User: What is the target, and where does the binder sit? These are the starting sequences.

Target: MASAGTMSNNVENLSPQIIRGVVKEMQDLVNNPPEGIKVQINEEDVTDIQAFIDGPAGTPYVGGLFKVKLTLGKGFPTEPPKAYFLTKIFHPNVAANGEICVNTLKKDWKSDLGIKHILLTIKCLLIVPNAESALNEEAGKLLLEHYDDYSQRAKMMTEIHAQVRKLYFKYTVIQ

Nanobody: DVQLQASGGGSVQAGGSLRLSCVASQNNLEILQAGWYRQVPGSQRERVALILPDVIQYAGSVEGRFTISRDNAKNSIYLQMNNLKPEDSAVYYCRALLYRYYWGQGTQVTVSS

Predicted structure:
Amino acid sequence: MASAGTMSNNVENLSPQIIRGVVKEMQDLVNNPPEGIKVQINEEDVTDIQAFIDGPAGTPYVGGLFKVKLTLGKGFPTEPPKAYFLTKIFHPNVAANGEICVNTLKKDWKSDLGIKHILLTIKCLLIVPNAESALNEEAGKLLLEHYDDYSQRAKMMTEIHAQVRKLYFKYTVIQ
Amino acid sequence: DVQLQASGGGSVQAGGSLRLSCVASQNNLEILQAGWYRQVPGSQRERVALILPDVIQYAGSVEGRFTISRDNAKNSIYLQMNNLKPEDSAVYYCRALLYRYYWGQGTQVTVSS
């Protein structure tokens, strides 16, 4: 049985103009992905933005594949998306539940920047963690005071949870 | 409110073809995303094909045999199904994003050996 109400989801919280913009931006990200970032289209809810970010070279995250999720709230695009790592990670700006520090995402946000900006910000956060906004106090202290321990813990968590052999999904049929 | 009307199902022998159609009831609405899904009793509904203006995706089991398309002038979404196999038998549903998500009624496809 199918009805208009069966798929009530977050698209109903956003204006049609915002939804059009989201679809356009997601298509662009699929067709022209930034280096090290691949988005997944959730056909059940286009506002459920999921992506994979490669662990950048020169970081303890190298070799990892990290799944992130963006949530578009009712204040989008005036407010930035909320963001979560779905792949477990040891990082100063990521809470135990995967939430990425909202103050970091909000800092240079402007309503015309879009989803690509948030994904690039998250990638940059993997390269340059911000110890001043630590959601993970242990990771923040290690980053500042015992970098080798921080690096070893982050690398170990990457090897346990983020290895490429974990399942990931290709969305496009064109290779 | 918008309604999607799916049609074009039927019975066909293996190796045959069918073309499914899905027509939106309002002709001034932009279809931002559309897809075809199928379900066999007792199983979860699975995605068969998805189309956005510049992106098309298929389930691996139908790639090369099925083609999704749309005709904005007719507010219609199509699924051309070629080289049909018995495992393609299912109720097929269209789904579209206009300003909300809408489902069409199912249309039965039956492929006999």

Model: The target is ubiquitin-conjugating enzyme E2 S. Its site combines a helical surface, including I19, R20, V23 and Q27, with a loop carrying the acidic E43, E44 and D45 beside V46. All structures and outcomes here are computed predictions, with no assay behind them. Numbering is sequential along each chain, not by an antibody scheme.

User: The binder's L52, in CDR2, rests against the target's Q27 and I41. What does L52->F do?

Model: Predicted affinity is about unchanged. The ring lies against the target's V23, I41 and V46, a hydrophobic patch that seems to accept either side chain. The starting design remains the current lead.

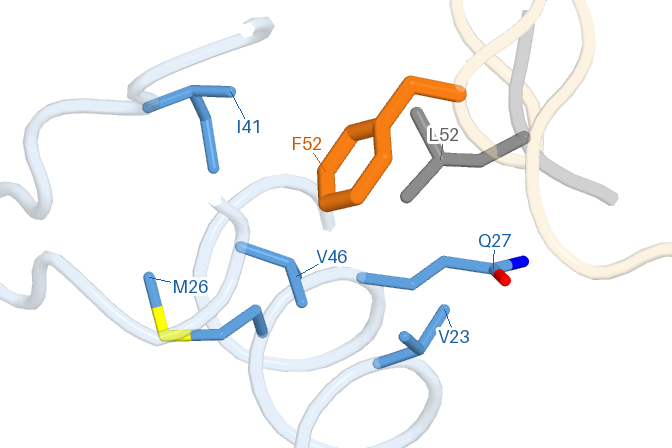
L52->F near the target's V23, I41 and V46, with the old side chain gray, the new orange and target residues blue. These views use one predicted model apiece and draw its polar contacts as dashes; only those that persist from model to model count as bonds in the text.

User: Y101 in CDR3 contacts the target's N9, V11, E44 and D45, and hydrogen-bonds to the V46 backbone. What about Y101->W?

Model: Predicted affinity falls sharply, and no reliable pose emerges. Tryptophan is bulkier and lacks the hydroxyl, so it probably cannot reproduce tyrosine's fit.

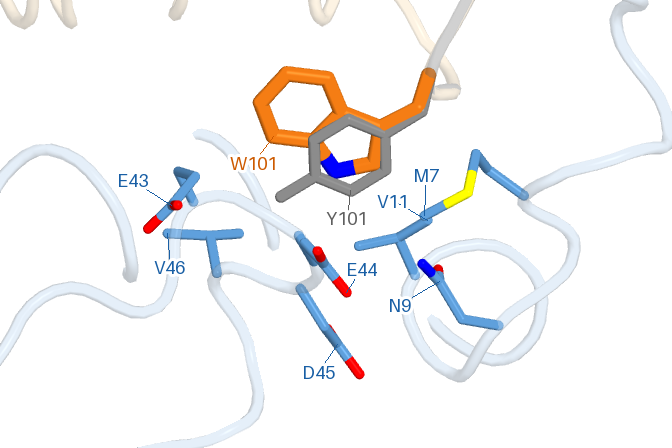
Y101->W with the target's V11, E44, D45 and V46.

User: L32 in CDR1 leans on the target's R20 and V23. Would L32->D help?

Model: It is expected to hurt badly, leaving the binder's placement uncertain. Despite the nearby arginine, burying a charge against valine is probably costly.

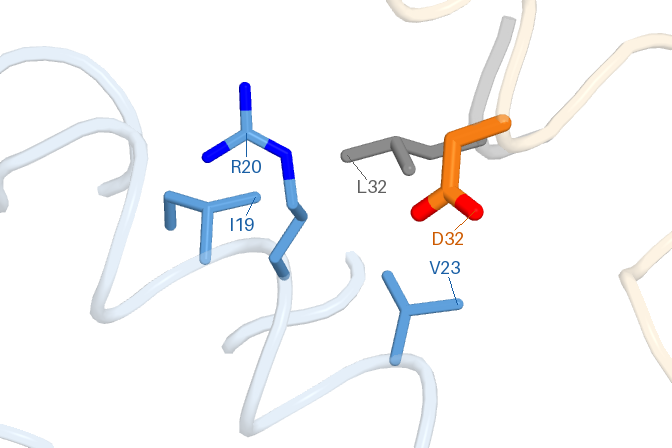
L32->D beside the target's I19, R20 and V23.

User: And L32->P/Q57->L? The binder's Q57 only grazes the target's I41 and T172.

Model: This mutant is predicted to be very damaging and has no dependable pose. Proline may distort CDR1, but the two effects cannot be separated.

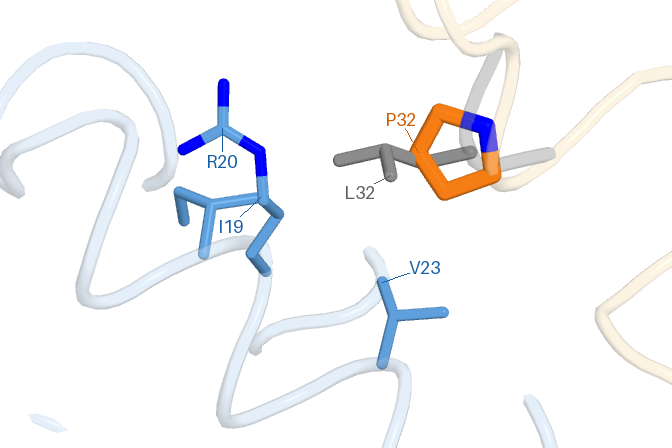
L32->P beside the target's I19, R20 and V23.

User: R95 in CDR3 hydrogen-bonds to the target's backbone at E43 and E44. How does R95->T fare?

Model: It is predicted to diminish binding greatly, with no clear docking position. Threonine is likely too short to reach the acidic loop, and it has no charge.

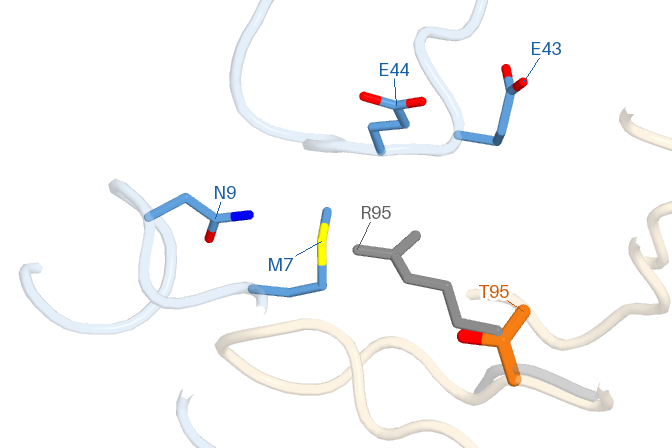
R95->T with the target's E43 and E44.

User: What about Q57->K, replacing that lightly engaged CDR2 glutamine?

Model: Predicted affinity rises. The lysine forms a salt bridge with the target's E43, and the pose shifts so that the binder's Y37 and R47 engage E44. Added positive charge plausibly suits this loop. This mutant becomes the current lead.

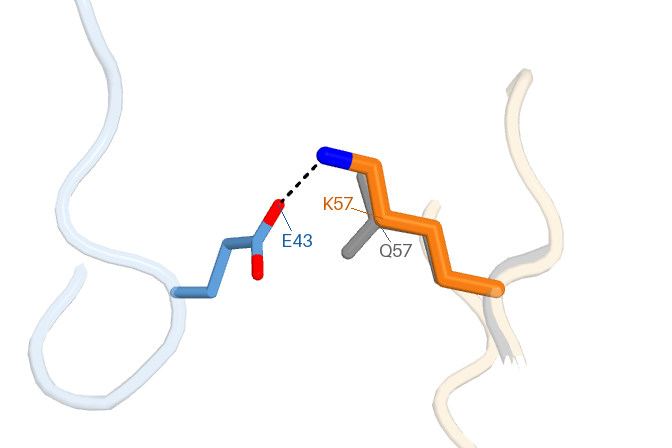
Q57->K next to the target's E43.

User: The binder's R95 now has a salt bridge and a backbone hydrogen bond with the target's E44. What does R95->L do?

Model: Predicted affinity drops steeply, and the pose is unresolved. Leucine can form neither interaction, which likely explains the loss.

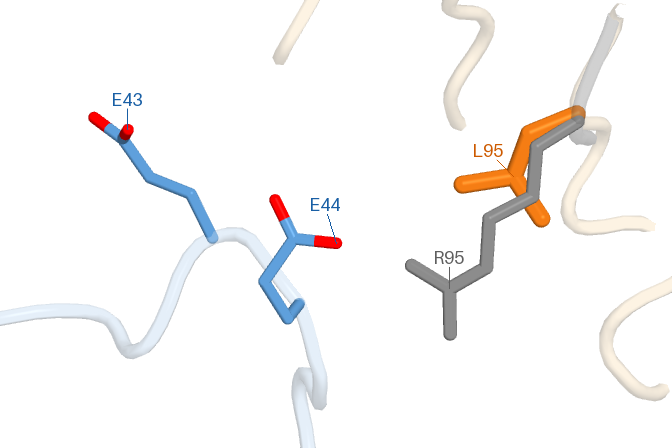
R95->L with the target's E43 and E44.

User: How about L32->Y/Y101->V? The leucine still meets the target's R20 and V23, and the tyrosine meets V11, D45 and V46.

Model: The pair is expected to hurt severely and yields no trustworthy complex. Tyrosine might crowd the helix, or valine might fall short of the loop; either could be responsible.

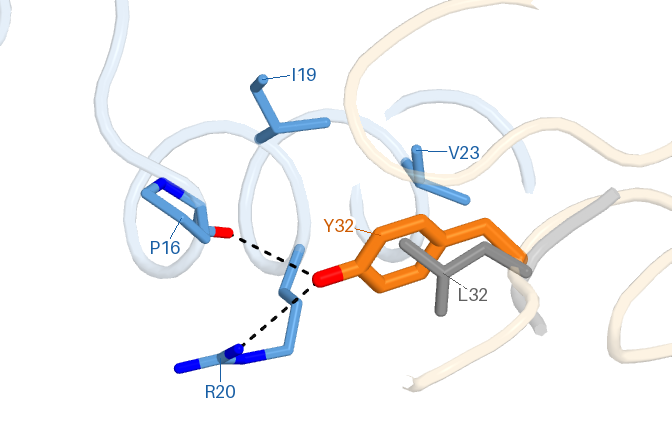
L32->Y near the target's I19, R20 and V23.

User: L97 in CDR3 sits against the target's I19 and V46. What happens with L97->I/Y101->W, which also replaces that tyrosine?

Model: A large fall in affinity is predicted, without a settled pose. The tryptophan was already damaging alone, so this says little about isoleucine.

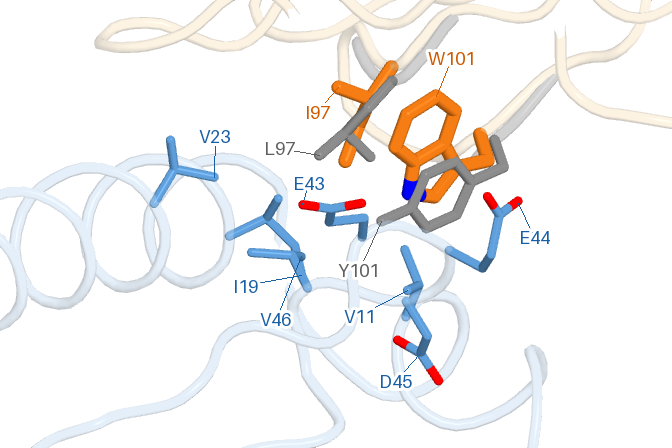
L97->I/Y101->W with the target's V11, I19, D45 and V46.

User: And L97->V alone, at the same hydrophobic contact?

Model: It is predicted to be highly damaging, with no convincing placement. Valine is shorter and branches closer to the backbone, so it may fill the space poorly.

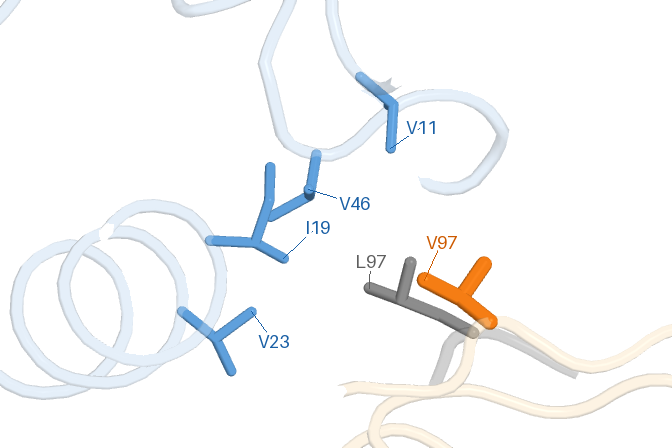
L97->V among the target's V11, I19 and V46.

User: In CDR3, L98 brushes the target's I19 and Y99 lies on P16. What of L98->M/Y99->G?

Model: Together they are predicted to boost binding. Methionine makes no lasting contact, glycine only skims the target's V11, P16 and I19, and the binder's D54 loses its hydrogen bond to Q27. These contacts don't explain the gain, and neither mutation can be credited alone. Both join K57 in the current lead.

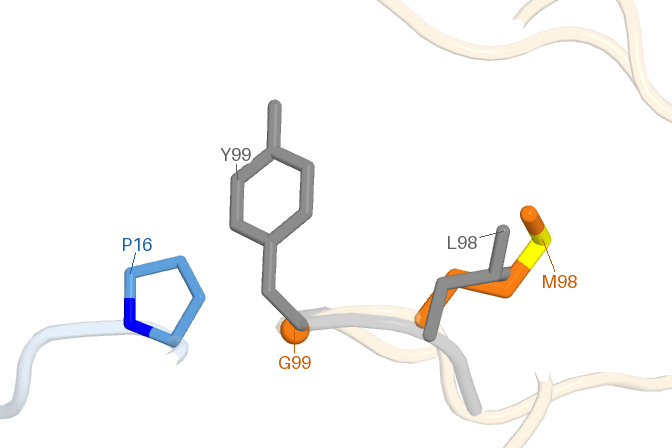
L98->M/Y99->G near the target's P16.

User: L50 in CDR2 presses against the target's E43. Does L50->R suit that spot?

Model: Predicted affinity plunges, and no pose is credible. With the binder's R47 and K57 already near E43, another long, positive side chain may crowd or repel them.

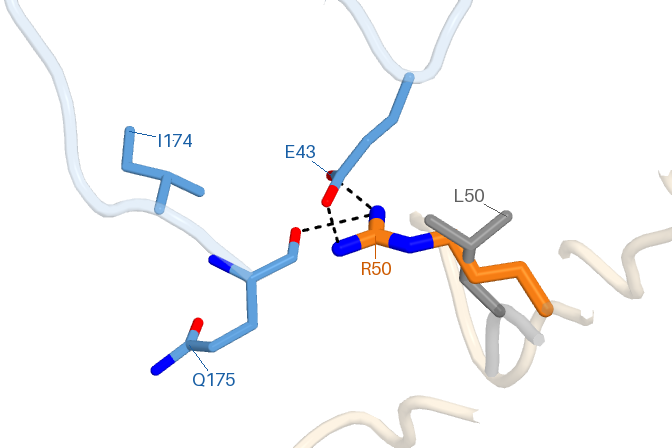
L50->R with the target's E43, I174 and Q175.

User: The binder's D54 now hydrogen-bonds to the target's N31. What about D54->L?

Model: It is expected to hurt. Leucine rests on the target's Q27 but gives up the hydrogen bond, suggesting that this edge prefers a polar partner.

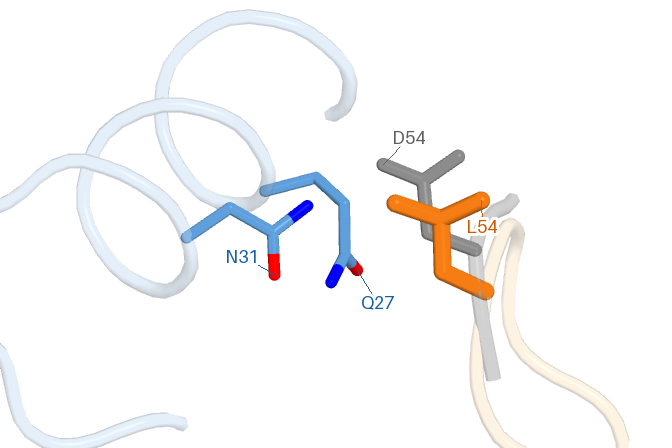
D54->L beside the target's Q27 and N31.

User: What does Y101->D do to the tyrosine's contacts with the target's V11, D45 and V46?

Model: The mutation is predicted to weaken binding drastically, and the new contacts cannot be placed. Aspartate removes the ring and brings negative charge to an acidic loop, both probably unfavorable.

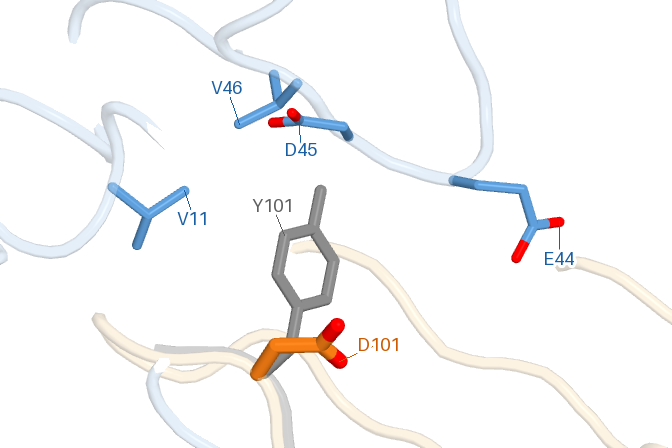
Y101->D with the target's V11, E44, D45 and V46.

User: P53 in CDR2 lies against the target's V23 and Q27. How does P53->S compare?

Model: It is predicted to be tolerated, with no real change. Serine hydrogen-bonds to the target's K24, and the binder's L32 and Q33 gain contacts, while its D54 and L97 lose some. These may cancel out, and the current lead stays.

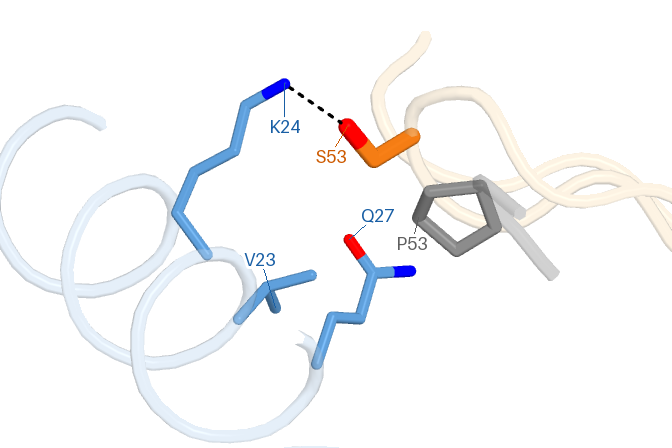
P53->S near the target's V23, K24 and Q27.

User: E30 in CDR1 forms a salt bridge with the target's R20, as the binder's R95 does with E44. What about E30->Q/R95->Q?

Model: Predicted affinity falls a long way, leaving no reliable pose. Both charges disappear, but since other R95 replacements are damaging alone, the importance of E30 remains unclear.

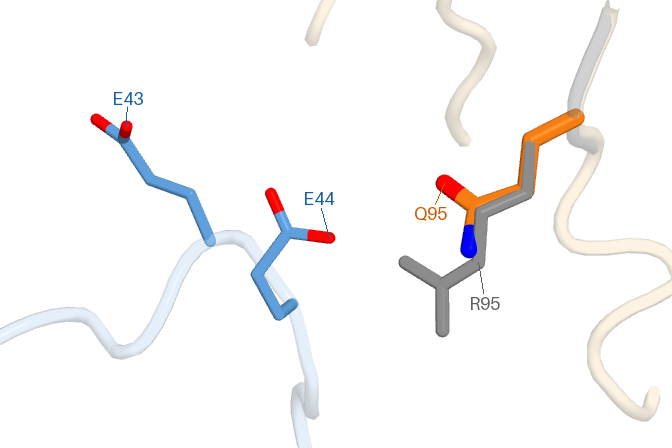
R95->Q with the target's E43 and E44.

User: And P53->G, taking the proline away from the target's V23 and Q27?

Model: It is predicted to be highly advantageous. Glycine hardly touches either residue. The binder's L32 reaches the target's I19 and its Q33 and Y37 hydrogen-bond to E43, while Y37 and R47 let go of E44. Serine brought some of the same gains without benefit, so glycine's flexibility or small size may be what lets CDR2 settle. This mutant becomes the current lead.

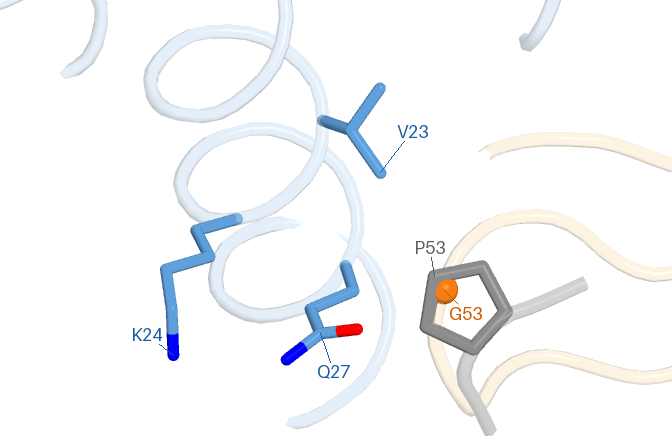
P53->G near the target's V23, K24 and Q27.

User: Which design is best overall?

Model: The one carrying P53->G/Q57->K/L98->M/Y99->G. It has a confidently modelled interface and far better predicted binding than the start.

Final sequence: DVQLQASGGGSVQAGGSLRLSCVASQNNLEILQAGWYRQVPGSQRERVALILGDVIKYAGSVEGRFTISRDNAKNSIYLQMNNLKPEDSAVYYCRALMGRYYWGQGTQVTVSS

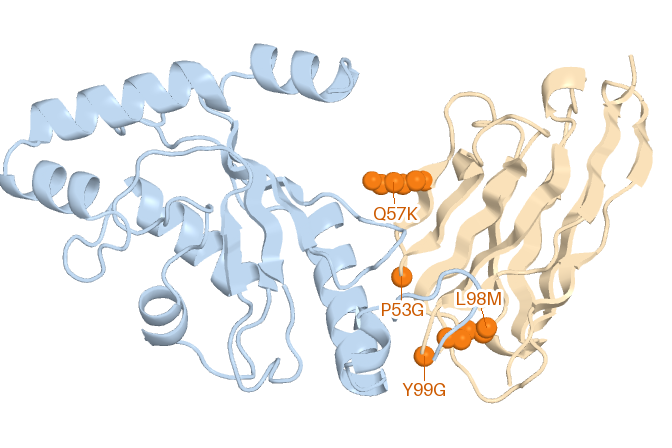
The final complex, with the target pale blue, the binder pale orange and the changed side chains as orange spheres.

User: What does this target want from a binder?

Model: At the target's acidic loop, the predictions favor the binder's R95 reaching E43 and E44, and Y101 spanning V11 to V46. The binder's Q33, Y37, R47 and L50 surround E43. Lysine at 57 is favored too, though its salt bridge is not among the final contacts.

Along the helical surface, they favor leucines at binder positions 32 and 97, leucine or phenylalanine at 52, and a polar D54 facing the target's N31. The binder's E30 and R100 pair with the target's R20 and E12, though neither is varied alone. Glycine is preferred at 53, as is the M98/G99 pair.

The predictions argue against replacing R95 or Y101, shortening L97, making position 54 hydrophobic, or putting aspartate at 32 or arginine at 50, even with an opposite charge nearby.